# Editing a nanobody against a Staphylococcus Mur ligase family protein

The target, a Mur ligase family protein from Staphylococcus: MIEVTLEQIQEWIPCEIDNEYMDQGIQGVSIDSRDIKSQNLFIPFKGEHVDGHQYVAQALRDGAGASFYQKDTLLDENVEGPIIWVEDTLTALQQLAKAYLEFVNPQVIAVTGSNGKTTTKDMIESLLKPQFKVKKTQGNYNNEIGMPLTILELDIDTEISILEMGMSGFH

The starting nanobody (both chains are numbered sequentially): QVQLQESGGGLVQPGGSLRLSCAASGFTISNSPMRWYRQAPGEEREFVAFIPRSGSSTNYADSVKGRFTISRDNGKNTLYLQMNSLKPEDTAVYFCVAEVRGEPNSWGQGTQVTVSS

Predicted starting complex, target first:
Amino acid sequence: MIEVTLEQIQEWIPCEIDNEYMDQGIQGVSIDSRDIKSQNLFIPFKGEHVDGHQYVAQALRDGAGASFYQKDTLLDENVEGPIIWVEDTLTALQQLAKAYLEFVNPQVIAVTGSNGKTTTKDMIESLLKPQFKVKKTQGNYNNEIGMPLTILELDIDTEISILEMGMSGFH
Amino acid sequence: QVQLQESGGGLVQPGGSLRLSCAASGFTISNSPMRWYRQAPGEEREFVAFIPRSGSSTNYADSVKGRFTISRDNGKNTLYLQMNSLKPEDTAVYFCVAEVRGEPNSWGQGTQVTVSS
Repeated sequence: MIEVTLEQIQEWIPCEIDNEYMDQGIQGVSIDSRDIKSQNLFIPFKGEHVDGHQYVAQALRDGAGASFYQKDTLLDENVEGPIIWVEDTLTALQQLAKAYLEFVNPQVIAVTGSNGKTTTKDMIESLLKPQFKVKKTQGNYNNEIGMPLTILELDIDTEISILEMGMSGFH
Repeated sequence: QVQLQESGGGLVQPGGSLRLSCAASGFTISNSPMRWYRQAPGEEREFVAFIPRSGSSTNYADSVKGRFTISRDNGKNTLYLQMNSLKPEDTAVYFCVAEVRGEPNSWGQGTQVTVSS
């Protein structure tokens, strides 16, 4: 999974971060405030009925290392912790995933089709693991959110990424 | 206590310019992000502009991009909004907002801007 400092994020994507937080680390990402792991980057979205920014304070209290926050959204008075100001949180997620993929720079093996995808991934992994650092991931999300999240699951030292993909053909 | 006082509003013709000021006391303006909001009669408050603590990565509502500029003078502890090419739809009460973390957001009383021929 992604493991970087806020300074690295500022170098990679358009954002604004207060200088005192530049050495803060994040590990992995979450889009669900009910499923926060220690040092996650929380990514709120504005939904049709609910603005996810209302959960940023809770996510930081539950152990998130930082959160994205849209510049056009008033800061909740209960927010305490590192904020990464962005224009649009979905765009920022996609930009972060793109930058992370370029930084890890793995060889990508995409597995698609109707049957045998899990078995095929296991066989490819078994053949390559003796000589390479291999990460096998599930591409079960839609391309807009799910593919960025799948990319952010890569380990920083991954040499070969094996992706299960739908018919959309990301990459 | 944190206090914000807007000034510089008034009546102006379409195409004109105004500069709003927001004088801050009770805190150092460079220690928090600052915003301008506006509220037309019968409408909800609307985001106008954002300036981060660093001052470098400002943001604007689409309706004002290229016409309005948010800035501040840390020596005067004052936030500004330069409004150019004003339109009748810019008519509203304009508020500045200070976002001090761990505290309720602080709002000014507002200043009226009226754009009318």

All structures and binding effects described here are computed predictions, not measurements.

## 1. R101I

What does R101I, in the binder's CDR3 loop, do to affinity?

Prediction: Affinity falls sharply.

The arginine forms a salt bridge with target D18, lies against L75 and I83, and hydrogen-bonds to the G81 backbone. With isoleucine, no reliable binding pose emerges, plausibly because it lacks both the reach and the charge. The starting design remains the incumbent, our best so far.

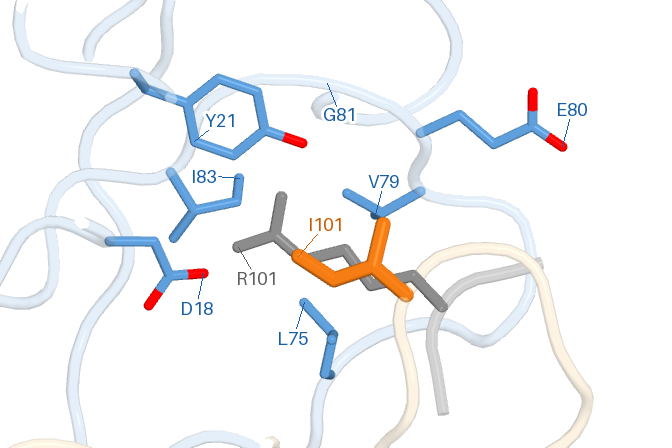
R101I near target D18, L75, G81 and I83, with the old side chain gray, the new one orange and target residues blue. These views use one predicted model apiece and draw its polar contacts as dashes; a bond that most other predictions lack is treated as absent in the text.

## 2. S56K

Does S56K, in CDR2, weaken or strengthen the binder's grip?

Prediction: It strengthens it.

Serine hydrogen-bonds to target E16, whereas lysine only grazes that residue, so direct contacts don't explain the gain. Extra positive charge may suit this acidic surface. The variant becomes the incumbent.

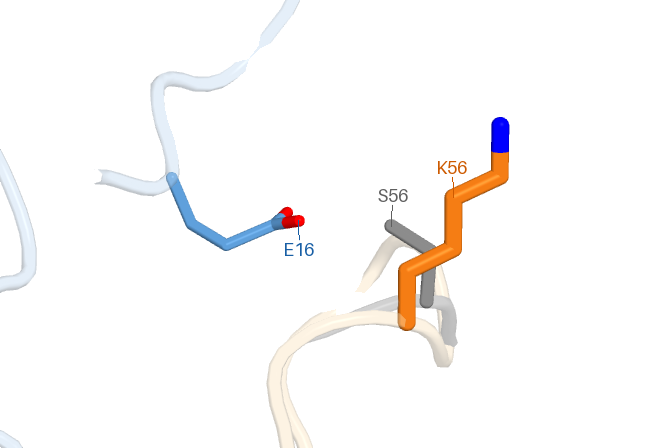
S56K beside target E16.

## 3. S57G

After S57G in CDR2, does the nanobody bind more or less tightly?

Prediction: Apparently neither.

Glycine gives up serine's hydrogen bond to target E16 but keeps the one from its own backbone to target K71. Binder R101 also loses its salt bridge to target D18, at no evident cost. The incumbent stays.

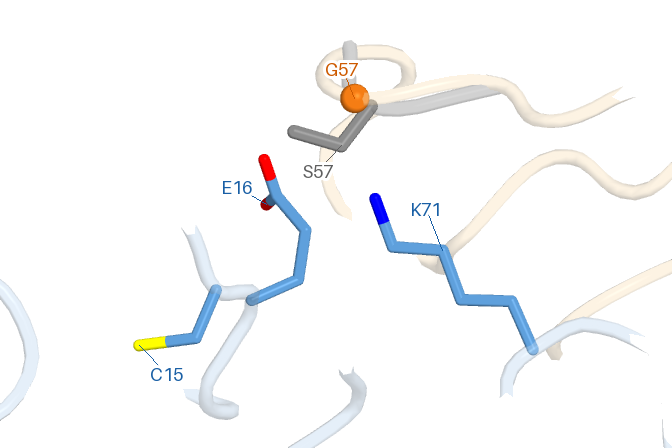
S57G with target C15, E16 and K71.

## 4. N105H

How does affinity respond to N105H in CDR3?

Prediction: It drops steeply.

Histidine preserves asparagine's hydrogen bond to the target's L75 backbone and adds contacts from L74 through E77. Elsewhere, binder S57 loses its bond to target E16, and binder W107 leaves target L74. The ring may unsettle the wider fit, and the edit is dropped.

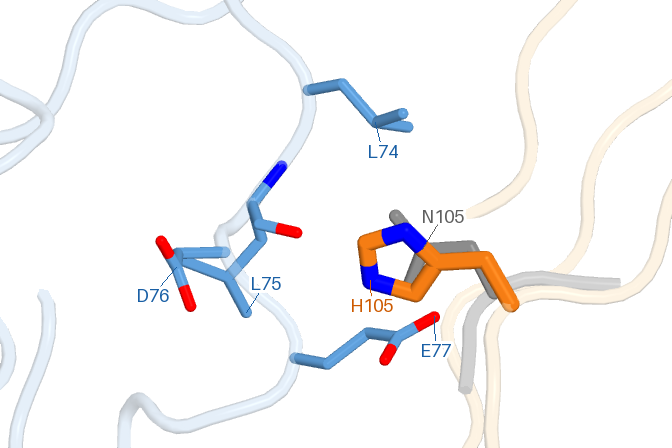
N105H alongside target L74 through E77.

## 5. R35T

Is the grip firmer or looser with R35T in CDR1?

Prediction: Much looser.

Arginine hydrogen-bonds to the target backbone at K71 and T73 while resting against L74. Threonine is probably too short to do either job, and the variant cannot be placed with confidence. The binder keeps R35.

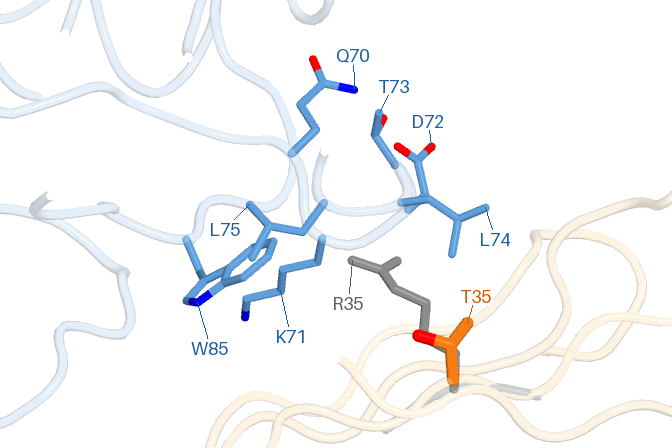
R35T laid onto the earlier design's pose, near target K71, T73 and L74.

## 6. P104Y

With P104Y in CDR3, is binding more or less avid?

Prediction: Far less avid, it seems.

Proline only brushes target E77, yet the tyrosine variant finds no convincing pose. Proline restricts the backbone, so its value may lie in shaping the loop. It stays.

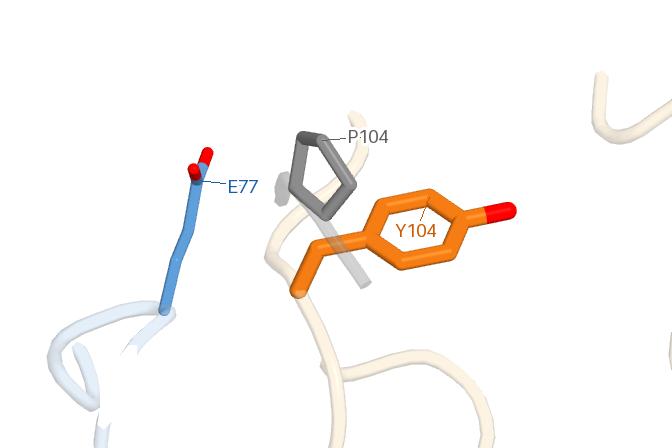
P104Y next to target E77.

## 7. N105K

What is the effect of N105K on affinity?

Prediction: A large decrease.

The binder's asparagine hydrogen-bonds to the backbone of target L75; with lysine, the model cannot settle on a complex. Taken with the histidine result, this suggests that the site needs a compact polar group. The incumbent is unchanged.

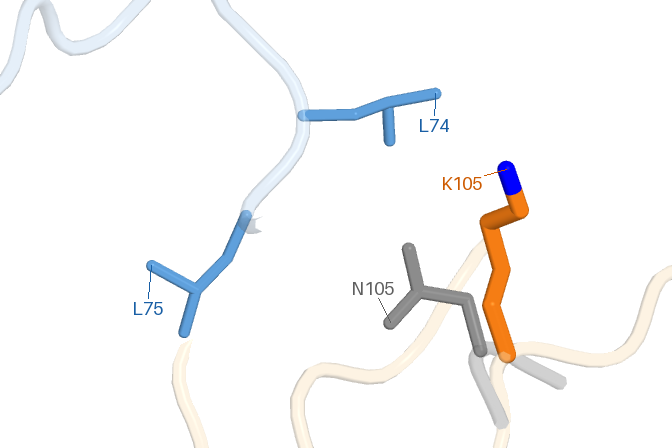
N105K superimposed on the earlier design's pose, beside target L74 and L75.

## 8. N59S

Does N59S, in CDR2, loosen or tighten the hold on the target?

Prediction: It tightens it.

Like asparagine, serine sits against target K71, and it adds a hydrogen bond to target E87. Either that bond or the smaller side chain could be responsible. N59S joins S56K in the incumbent.

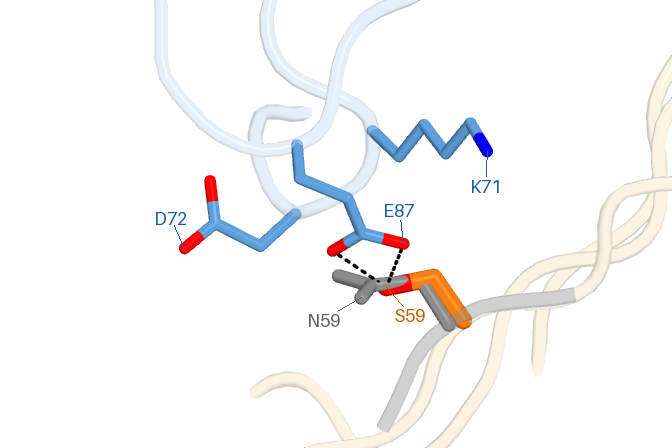
N59S with target K71, D72 and E87.

## 9. S57G

On this new background, does S57G make binding more or less avid?

Prediction: Binding looks unchanged.

Here the serine side chain touches target E16 and hydrogen-bonds to K71. Glycine retains only the bond from its own backbone to K71, which suggests the side chain is dispensable. The edit is not adopted.

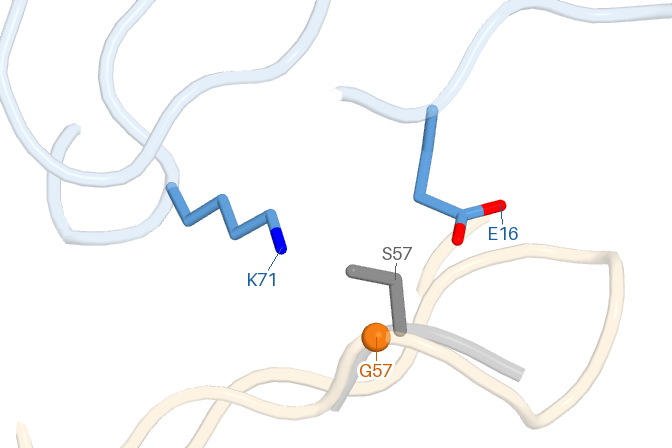
S57G near target E16 and K71.

## 10. S59A

How does S59A affect affinity?

Prediction: There is no discernible effect.

Alanine keeps the contact with target K71 but cannot hydrogen-bond to E87. The earlier gain at binder position 59 therefore probably owes more to small size than to that bond. The incumbent keeps serine.

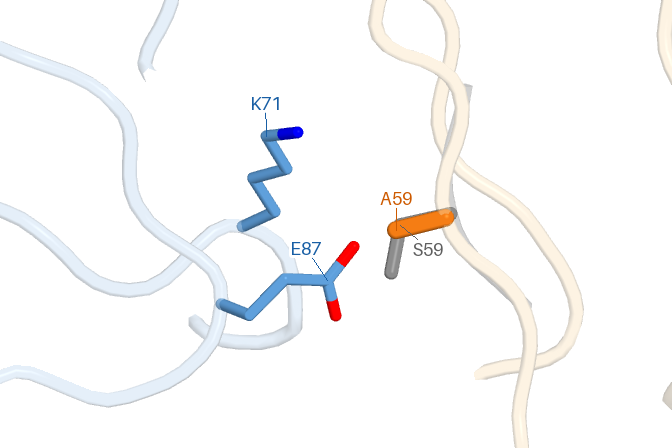
S59A beside target K71 and E87.

## 11. R53H

Would R53H, in CDR2, strengthen or weaken the grip?

Prediction: It weakens it.

Arginine forms salt bridges with target D18 and E20. Histidine still touches and hydrogen-bonds to D18, but the salt bridges are gone. Being shorter and mostly neutral, it is likely a poorer partner for these acids, and the binder retains R53.

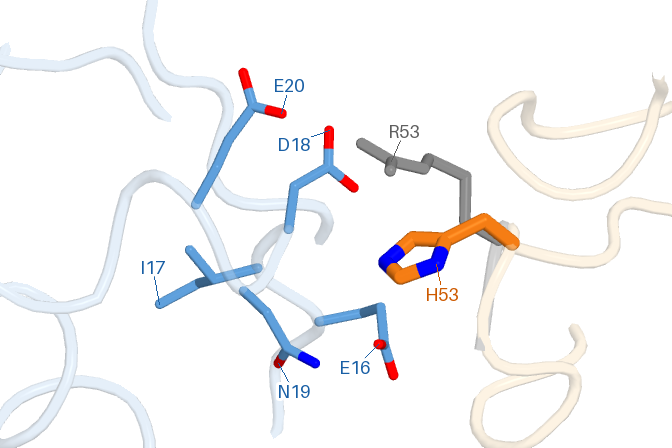
R53H near target E16 through E20.

## 12. N105K

With N59S now in place, does N105K leave the nanobody binding more or less tightly?

Prediction: Far less tightly, it appears.

Replacing the asparagine that bonds to the target's L75 backbone again leaves no trustworthy pose. Positive charge evidently does not help everywhere on an acidic target. The edit is discarded.

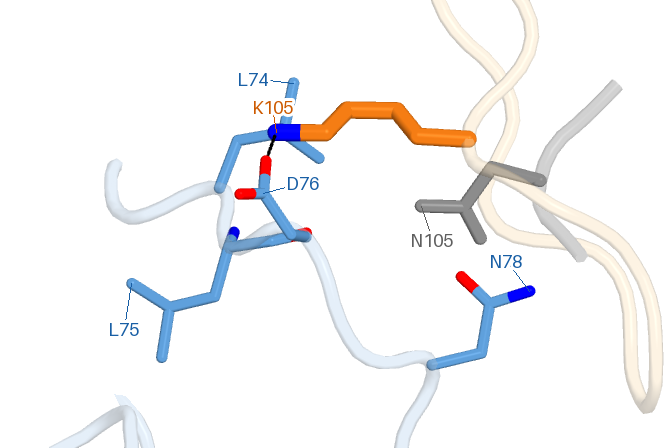
N105K with target L74, L75, D76 and N78.

## 13. P33Y

What happens to affinity with P33Y in CDR1?

Prediction: Affinity increases.

Proline hardly reaches target W85. Tyrosine nestles against W85, L75 and D18 and hydrogen-bonds to D18, so it seems to fill a space that is partly greasy and partly polar. Binder R101 also shifts, trading its bond to the target's G81 backbone for a salt bridge with E20 and contact with E80. P33Y is carried forward.

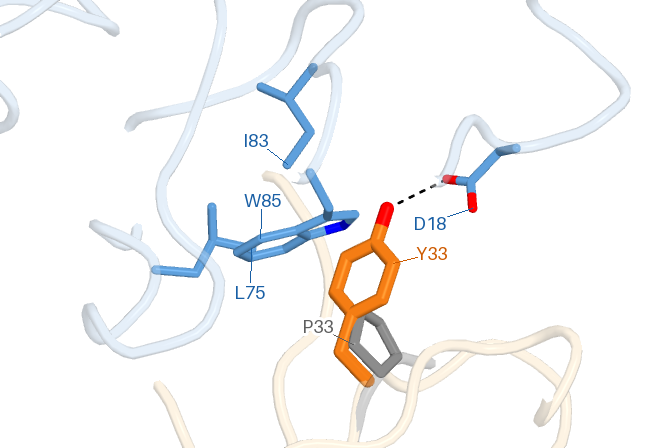
P33Y among target D18, L75, I83 and W85.

## 14. E99D

Does E99D, in CDR3, make the hold stronger or weaker?

Prediction: Neither; it is essentially the same.

The shorter aspartate loses glutamate's contact with target L74, but still touches L75 and hydrogen-bonds to its backbone, which may be what matters. Binder P104 also settles against target E77. The incumbent keeps glutamate.

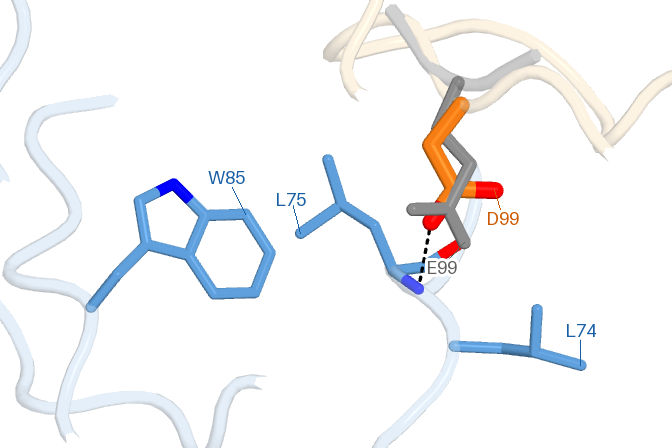
E99D near target L74, L75 and W85.

## 15. E99F

After E99F, is the target bound more or less avidly?

Prediction: Much less avidly, it seems.

Phenylalanine touches target L75 and E77 but cannot make the bond to the L75 backbone that both acids provide, a likely reason for the drop. Although some contacts form elsewhere, binder G102 loses its backbone pairing with target V79, and binder R101 no longer rests on target Y21 and E80. The incumbent stands.

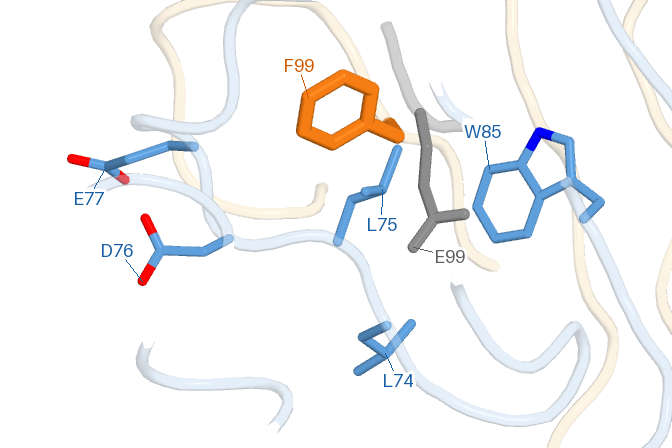
E99F with target L74 through E77 and W85.

## 16. S57N

What effect does S57N have on affinity?

Prediction: No appreciable one.

Asparagine fits less closely against target E16 than serine does, but keeps the hydrogen bond to it, along with the bond from its own backbone to target K71. The position again looks tolerant, and serine stays.

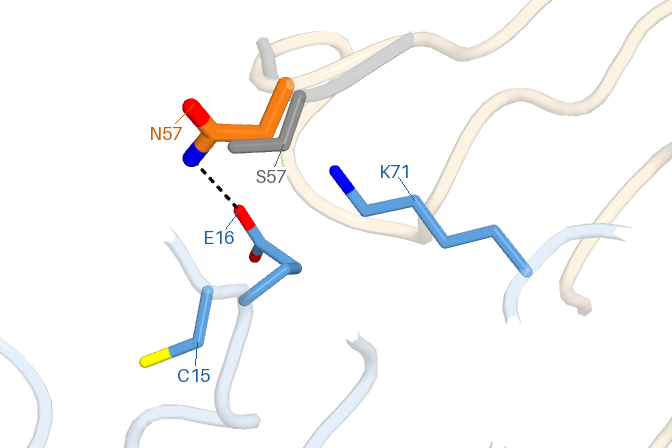
S57N beside target C15, E16 and K71.

## 17. P104Y

In the current incumbent, does P104Y weaken or strengthen the grip?

Prediction: It weakens it greatly.

This time tyrosine is modelled against target D76 and E77, where proline only skims E77. However, binder Y33 loses its packing against target D18 and L75, as does binder R53 against D18. The local gain may come at the expense of the other loops, and the edit is left out.

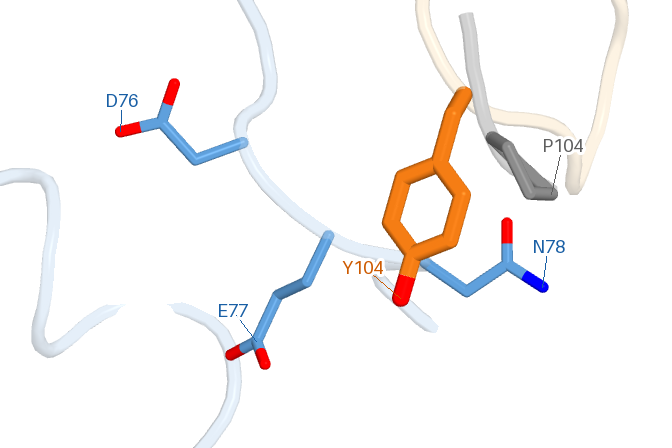
P104Y near target D76, E77 and N78.

## What this target wants from a binder

The best design overall is P33Y/S56K/N59S, predicted to bind far better than the starting nanobody, with a confidently modelled interface.

Its sequence: QVQLQESGGGLVQPGGSLRLSCAASGFTISNSYMRWYRQAPGEEREFVAFIPRSGKSTSYADSVKGRFTISRDNGKNTLYLQMNSLKPEDTAVYFCVAEVRGEPNSWGQGTQVTVSS

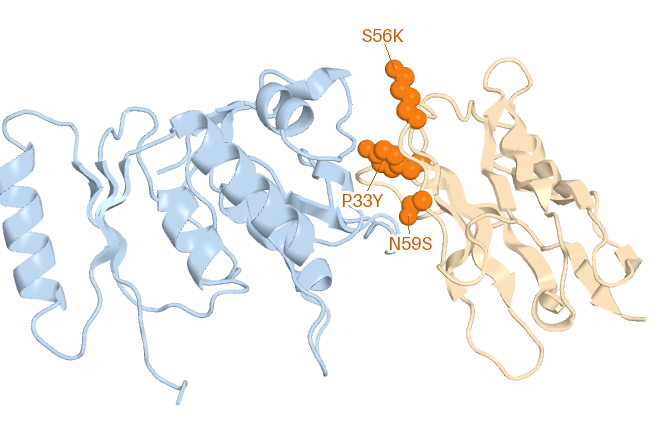
The final complex, with the target pale blue, the binder pale orange and the side chains of P33Y/S56K/N59S as orange spheres.

The predictions favor arginines at binder positions 53 and 101, facing the target's acidic D18 and E20. They also favor polar side chains that can bond to the target backbone between K71 and L75: arginine at 35, glutamate or aspartate at 99, and asparagine at 105. Binder G102 and E103 pair backbone to backbone with the same target loop, perhaps helped by proline at 104.

Aromatic residues supply much of the packing. Tyrosine is preferred to proline at binder position 33, against target D18, L75 and W85. Binder Y37, F47, F50 and W107 cover target K71, D72, L74 and W85, though no variant tests them. In CDR2, the predictions favor lysine at 56 and a small residue at 59, while 57 accepts serine, glycine or asparagine.

The edits to avoid, on these predictions, replace the interface arginines with shorter, uncharged residues or put bulkier side chains at 99, 104 or 105, even when they add contacts locally.